# Fitting a nanobody to a bacterial flavin reductase-like protein

An arginine stands in a loop of our target, a bacterial flavin reductase-like domain-containing protein, offering both a positive charge and a long stem for a binder to lean against. Our binder is a 117-residue nanobody. All structures and binding changes here are computed, and none has been confirmed by measurement.

Target sequence: MENFKQIDPAEITDNFIRAIGREWMLVTAGNRESCNTMTASWGLIGFIWGRPVAQFVIRPQRYTREFVDREERATLSFFSPEYRAALEYCGSRTGRTEDKIRNAGLTVACTDDGVPAPAEARLILQCRKLYVGRIRPEGFVDRSCDTKWYPQHDYHEVYIAEIERAYVRK

Starting nanobody: QVQLQESGGGLVQPGGSLRLSCAASGSIFSKYTMGWYRQAPGKQRELVAAIDKKGGAGYADSVKGRFTISRDNAKNTVYLQMNSLKPEDTAVYYCTADDIPGGLWYWGQGTQVTVSS

Folding the sequences together gives this model.
Amino acid sequence: MENFKQIDPAEITDNFIRAIGREWMLVTAGNRESCNTMTASWGLIGFIWGRPVAQFVIRPQRYTREFVDREERATLSFFSPEYRAALEYCGSRTGRTEDKIRNAGLTVACTDDGVPAPAEARLILQCRKLYVGRIRPEGFVDRSCDTKWYPQHDYHEVYIAEIERAYVRK
Amino acid sequence: QVQLQESGGGLVQPGGSLRLSCAASGSIFSKYTMGWYRQAPGKQRELVAAIDKKGGAGYADSVKGRFTISRDNAKNTVYLQMNSLKPEDTAVYYCTADDIPGGLWYWGQGTQVTVSS
């Protein structure tokens, strides 16, 4: 992480409503030899179980879910606006059929703990899984969320993970 | 909301061809990545082919060179041309539409393809 400095997660100043919902993020998991990523516009950053956490979600058919499920850690990466095309590419393609990270014009780097992340990010959160669940249809109070987002019942896997390290581009 | 309707499945002999069609309803067909998944009895759904909004296509290794995905934005339709069919291609084929940044994913109801002598 040569071009990054670590900060305490509590010192992150981003507005994550904008950073996740408008700027998007990449969810990356695997190791240096084999990793995959996907674009995500849904998630939460917060504090629960006495620690800073991220919540991110993956539909069960996504290739990246296989990587996230088998790995203890993943990264969430955020980008400056000039990388919008790379995020669109990662969100419209599958790593099952191509080297999506390379074809998006991104480079794989590893954190100090060996966790893969795109080197071109402006903010990288290294996350260690604490809880894995799934959106349950019984939990919807506003049923339109169920019918709009899950008409085929492919409810997202829900990951809550401790933010172990935060890297900000120098 | 997008609704997807597949057609073109059926019984075909090994070495034969079929063309699947998927008609999409909804106002924003051109922004979706379209795709085909298949599910054989007792197996999980697997990706067959996908085509992004700019026409870039990707294929599972098991079908490369035999299947071709294409889209016609004027007709809101995606196609899967399946050539040199083998018994292991027997499955229910599902059309998909997804917009990951928008958090949307749709499945069709499926069409049966059976490759048997």

Numbering runs sequentially along each chain. That arginine is the target's R62, which forms a salt bridge with D98 in the nanobody's CDR3 loop. Each step makes replacements in the current lead, initially the starting nanobody, and is judged against it.

## 1. W105F

Should we expect W105F to leave binding intact, or change it? Change it, for the better, the prediction says. In CDR3, phenylalanine rests against the target's R59, Q61 and R62, just as tryptophan does. The smaller ring may fit more comfortably, though the contacts show no difference. F105 is carried forward.

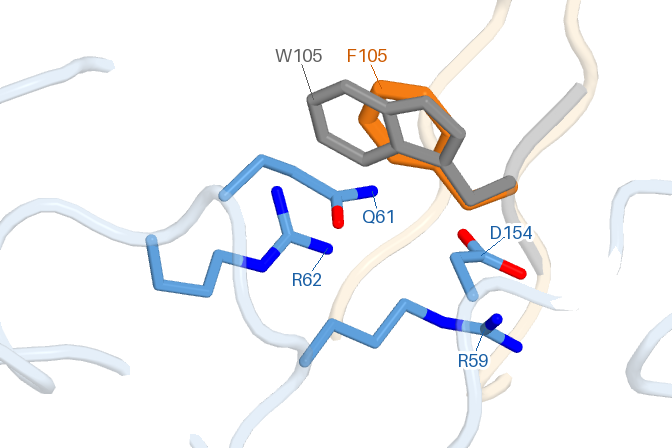
W105F beside target R59, Q61, R62 and D154, with the old side chain gray, the new one orange and target residues blue. In every panel, a dashed line is a polar contact in that particular model; some don't hold up in repeat predictions, and the text doesn't count them.

## 2. T33Q

Does T33Q disrupt association with the target? Yes, the predicted association is severely disrupted. Threonine in CDR1 hydrogen-bonds to the backbone of the target's S92. With glutamine, the nanobody finds no reliable placement, perhaps because the side chain is too long for so close an approach. T33 stays.

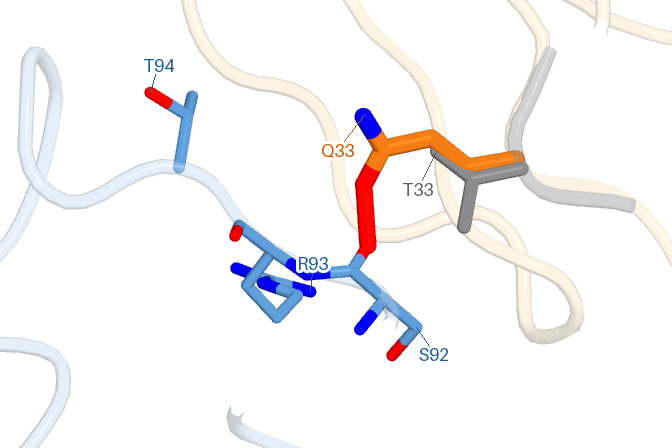
T33Q with target S92, R93 and T94.

## 3. G102M

Can you tell whether G102M makes this a weaker binder? Not weaker; it is predicted to be stronger. Glycine in CDR3 only grazes the target's S41, W42 and W149, and methionine adds a light touch on W24. A nonpolar side chain plausibly suits these tryptophans, but such faint contacts explain little. M102 joins the current lead.

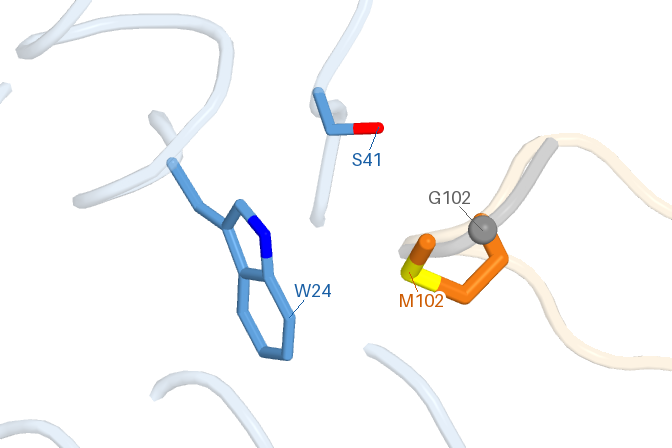
G102M with target W24 and S41.

## 4. M102P/G103D

Could M102P/G103D boost affinity? Yes, it likely does in the model. In CDR3, proline settles against the target's W149 and makes a backbone hydrogen bond to W42. Aspartate keeps glycine's backbone bond to the target's R59, adding salt bridges to R59 and R62 and a hydrogen bond to H156.

An acid suits this basic patch, although we cannot divide the credit between the replacements. Both are kept, despite a lost hydrogen bond from nanobody W107 to target D154.

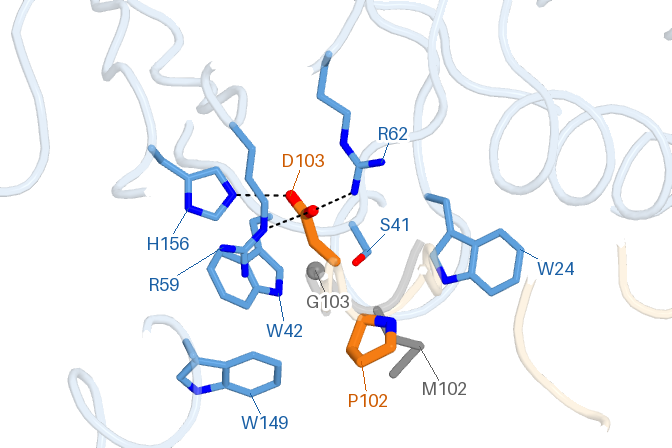
M102P/G103D with target W24, S41, W42, R59, R62, W149 and H156.

## 5. Y59V

Will Y59V leave binding intact, or change it? Predicted binding stays about the same. Either side chain at this CDR2 position merely brushes the target's T97, so the ring seems to contribute little. The current lead keeps its tyrosine.

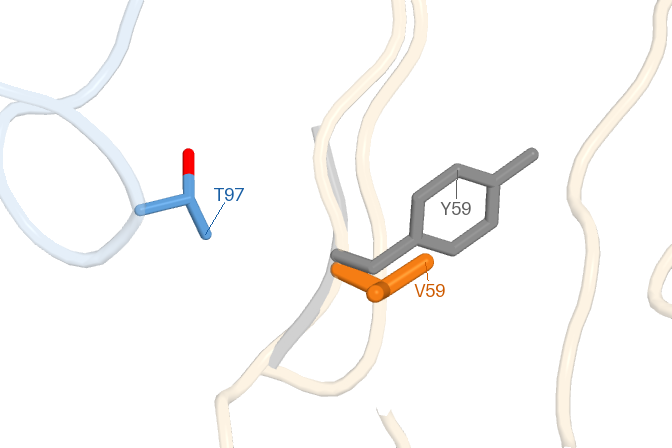
Nanobody Y59V with target T97.

## 6. D52Q/P101I

Does D52Q/P101I disrupt association? Yes, badly, according to the model. In CDR2, neutral glutamine still lies against the target's R93 but loses aspartate's salt bridge. In CDR3, isoleucine keeps proline's contact with target W24 and adds T39, while nanobody F105 loses touch with target R62. Lost charge or lost loop rigidity could be responsible, and neither replacement is kept.

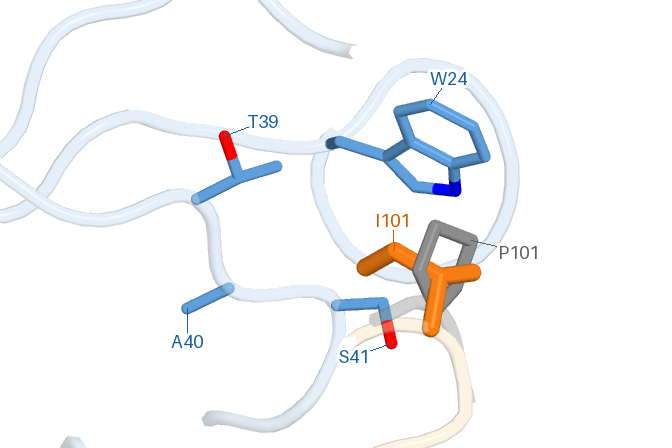
P101I with target W24, T39, A40 and S41.

## 7. G58L

Would you say G58L makes a weaker binder? Yes, a far weaker one in the prediction. This CDR2 glycine sits lightly against the target's T97, and with leucine no dependable complex emerges. There may be little room for a side chain, or the backbone may need glycine's freedom. G58 remains.

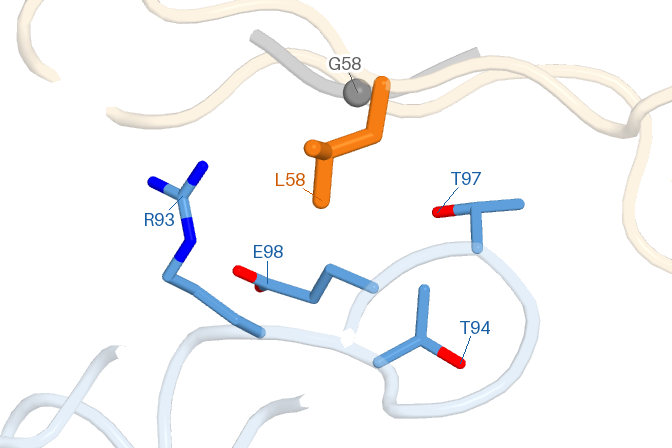
G58L with target R93, T94, T97 and E98.

## 8. P102T/D103P

Could P102T/D103P boost binding? No, computed binding falls sharply. Threonine gives up proline's firm contact with the target's W149 and its backbone bond to W42. Proline at 103 meets target W42 but loses both salt bridges and the bond to H156.

Nanobody P101 gains contacts with target S41 and G91, apparently too little compensation. We cannot blame either replacement alone, and both are dropped.

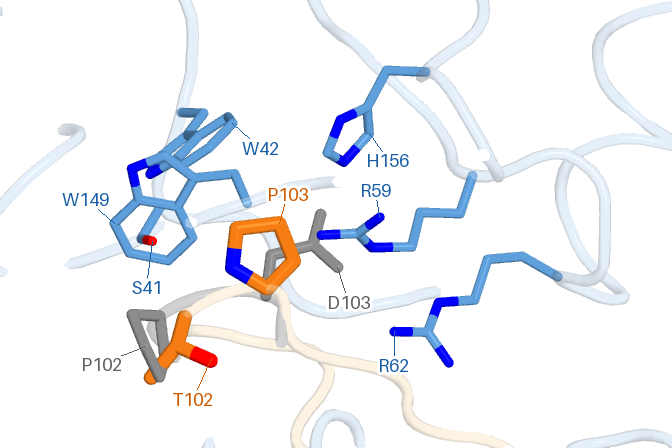
P102T/D103P with target S41, W42, R59, R62, W149 and H156.

## 9. D103Y

Should we expect D103Y to preserve binding, or change it? Change it, much for the worse, by the prediction. Tyrosine touches the target's S41 and retains the backbone bond to R59, but the salt bridges and the H156 bond disappear. Nanobody I100 also shifts from target T39 and R62 toward S92. This single replacement suggests that the small acid itself matters, and D103 stays.

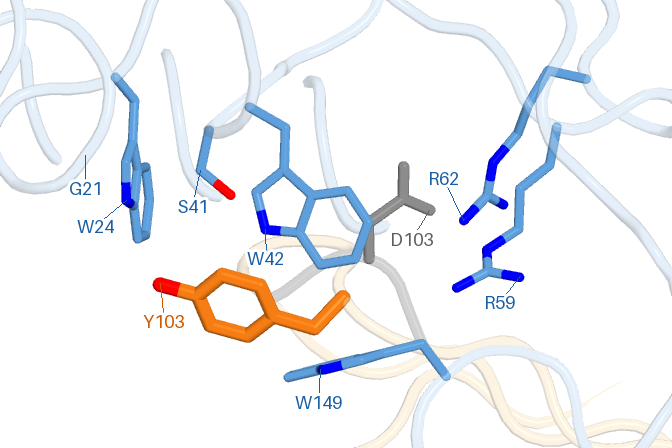
D103Y with target G21, W24, S41, W42, R59, R62 and W149.

## 10. F105H

Does F105H disrupt association? Yes, the modelled association weakens. Histidine gains a hydrogen bond to the target's Q61 but loses contact with R62, and nanobody I100 leaves target T39. Since phenylalanine outdoes both tryptophan and histidine, a compact, wholly nonpolar ring seems best suited to these long side chains. F105 is retained.

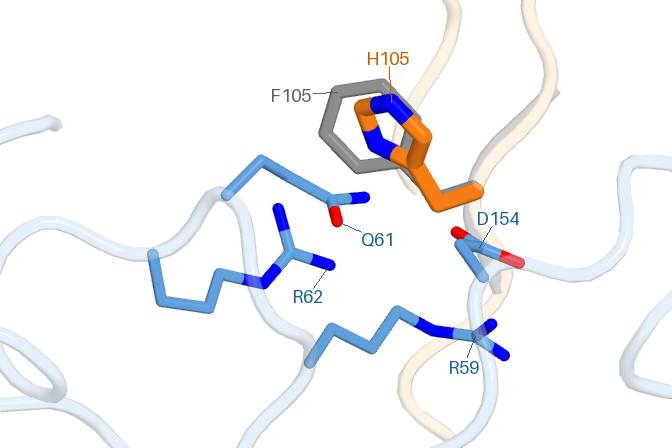
F105H with target R59, Q61, R62 and D154.

## 11. D99R

Can you tell whether D99R weakens the binder? It is predicted to strengthen it, in fact. Aspartate at this CDR3 position has no lasting target contact, and arginine only skims the target's R62. Meanwhile, nanobody L104 gains a backbone hydrogen bond to R62, and F105 loses contact with target R59 and R62.

Charge attraction between two arginines cannot explain this, so the benefit may come through loop shape. R99 enters the current lead.

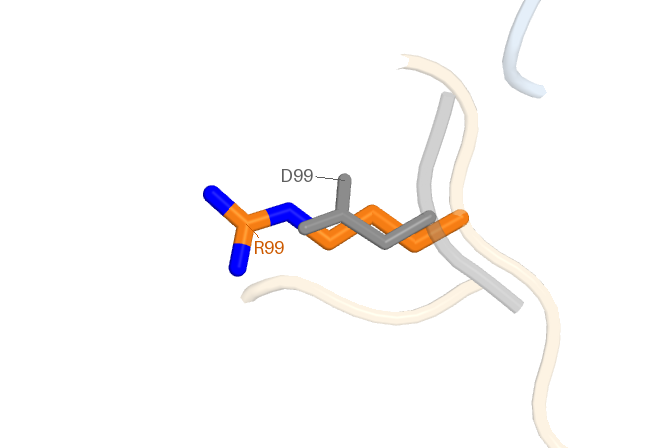
D99R, with no target residue close enough to be drawn.

## 12. T33R

Could T33R boost affinity? No, it likely causes a steep drop in the model. Arginine contacts the target's S92 and R93, trading threonine's hydrogen bond to the S92 backbone for one to the R93 backbone. It also brings positive charge close to target R62. Repulsion may contribute, but the glutamine result points to length as a shared problem. T33 stays.

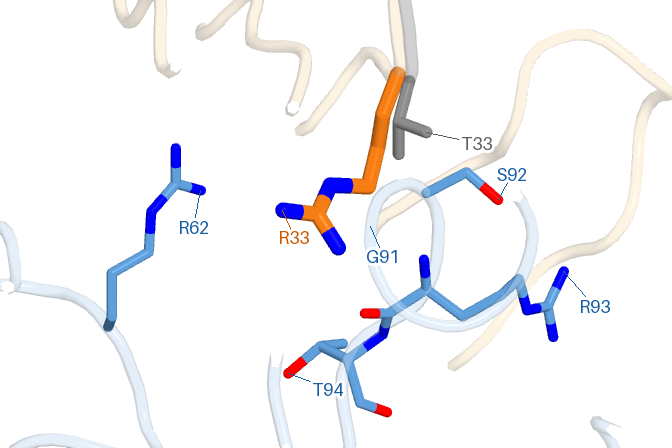
T33R with target R62, G91, S92, R93 and T94.

## 13. L104W

Will L104W leave binding intact, or change it? It is predicted to leave it essentially intact. In CDR3, tryptophan keeps leucine's backbone bond to the target's R62 and its contact with W149. It also reaches target K148, but nanobody Y106 loses target P151, so gain and loss may cancel. The current lead keeps L104.

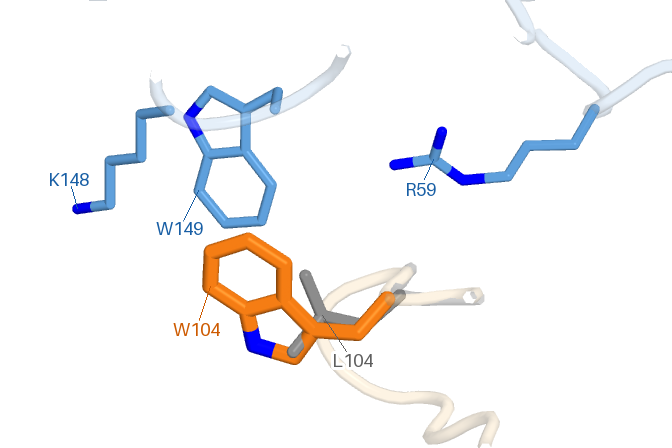
L104W with target R59, K148 and W149.

## 14. R99Y

Does R99Y disrupt association? Yes, computed binding declines. Arginine's faint touch on the target's R62 goes, and tyrosine makes no persistent contact. Nanobody L104 loses its backbone bond to R62, and Y106 leaves target P151. That bond is absent with both aspartate and tyrosine at 99, suggesting that arginine helps arrange the loop. R99 remains.

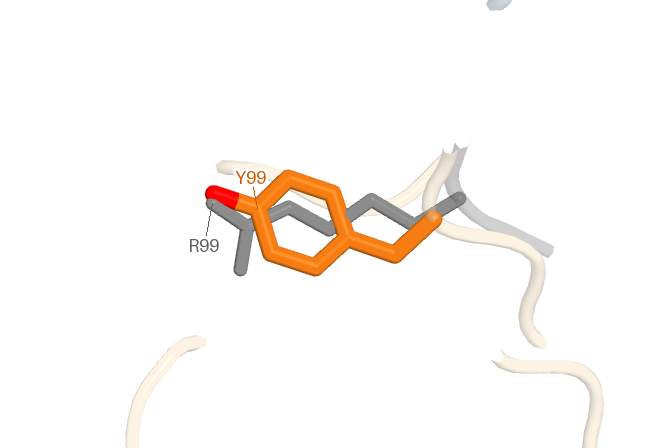
R99Y, with no target residue near enough to show.

## 15. Y106S

Would you say Y106S makes a weaker binder? Yes, it is predicted to be weaker. This CDR3 tyrosine covers the target's P151 and Q152, whereas serine scarcely reaches Q152. Nanobody L104 also loses its bond to target R62. Aromatic rings stack well on proline, which may be what serine cannot supply. Y106 is kept.

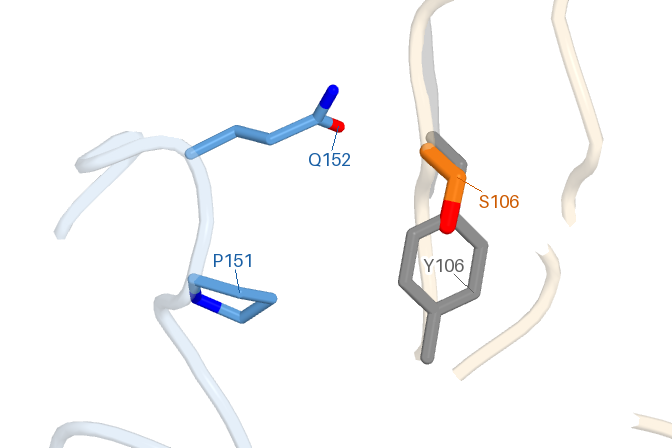
Y106S with target P151 and Q152.

## 16. G58P

Could G58P boost binding? No, it likely reduces modelled binding. Proline presses against the target's R93, which glycine only brushes, but nanobody D52 loses its close fit there and G56 loses a backbone hydrogen bond to R93. As with leucine, crowding or backbone restriction may unsettle CDR2. G58 stays.

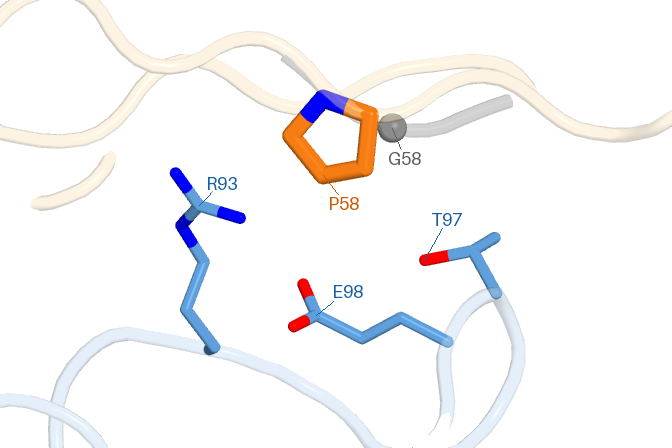
G58P with target R93, T97 and E98.

## 17. P101T

Should we expect P101T to leave binding intact, or change it? Change it, for the worse, the prediction says. Threonine keeps proline's contact with the target's W24 and adds S41, but nanobody L104 and Y106 lose their respective links to target R62 and P151. Proline may hold CDR3 in shape, which would also fit the isoleucine result. P101 is retained.

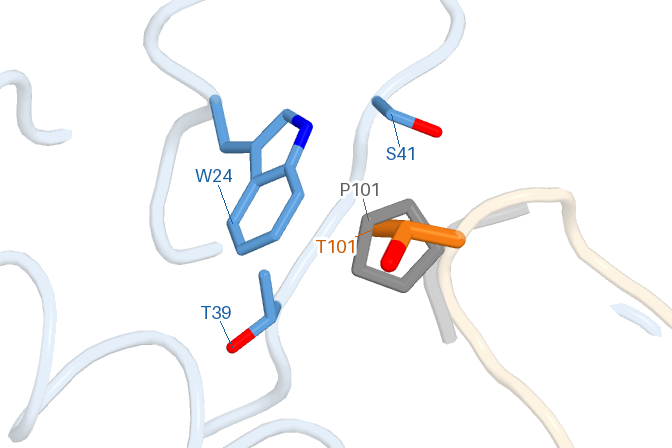
P101T with target W24, T39 and S41.

## What this target wants

The best design comes from step 11 and carries D99R/G102P/G103D/W105F. It is predicted to bind far better than the start, with a confidently modelled interface.

Final nanobody: QVQLQESGGGLVQPGGSLRLSCAASGSIFSKYTMGWYRQAPGKQRELVAAIDKKGGAGYADSVKGRFTISRDNAKNTVYLQMNSLKPEDTAVYYCTADRIPPDLFYWGQGTQVTVSS

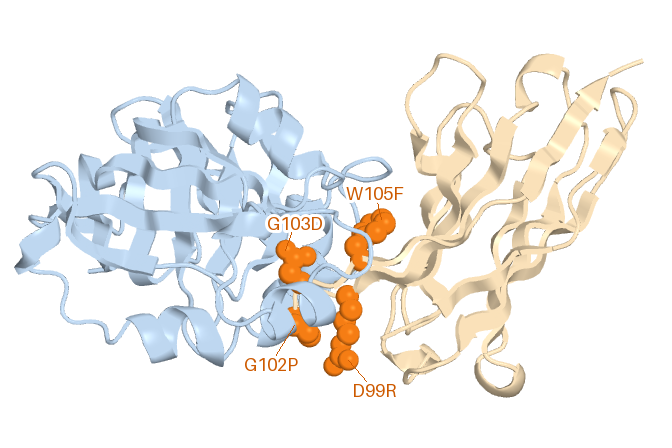
The final complex, with the target pale blue, the nanobody pale orange and side chains that differ from the start as orange spheres.

The predictions favor acids facing the target's arginines: nanobody D103 against R59 and R62, D98 against R62, and D52 against R93, although D98 is never varied and D52 changes only in a pair. Arginine is preferred at nanobody position 99, probably for an indirect effect on the loop.

Around those charges, the favored CDR3 offers nonpolar and aromatic surfaces. Its I100 meets target T39, R62 and G91, its P101 and P102 meet W24 and W149, and its F105 and Y106 meet Q61 and P151. Position 104 accepts leucine or tryptophan.

The predictions argue against long side chains at nanobody position 33, replacing glycine at 58, removing the acid at 103 or the proline at 101, a polar ring at 105 and a small residue at 106. Above all, they favor replacements that preserve their neighbours' contacts, since a new contact often costs others along the loop.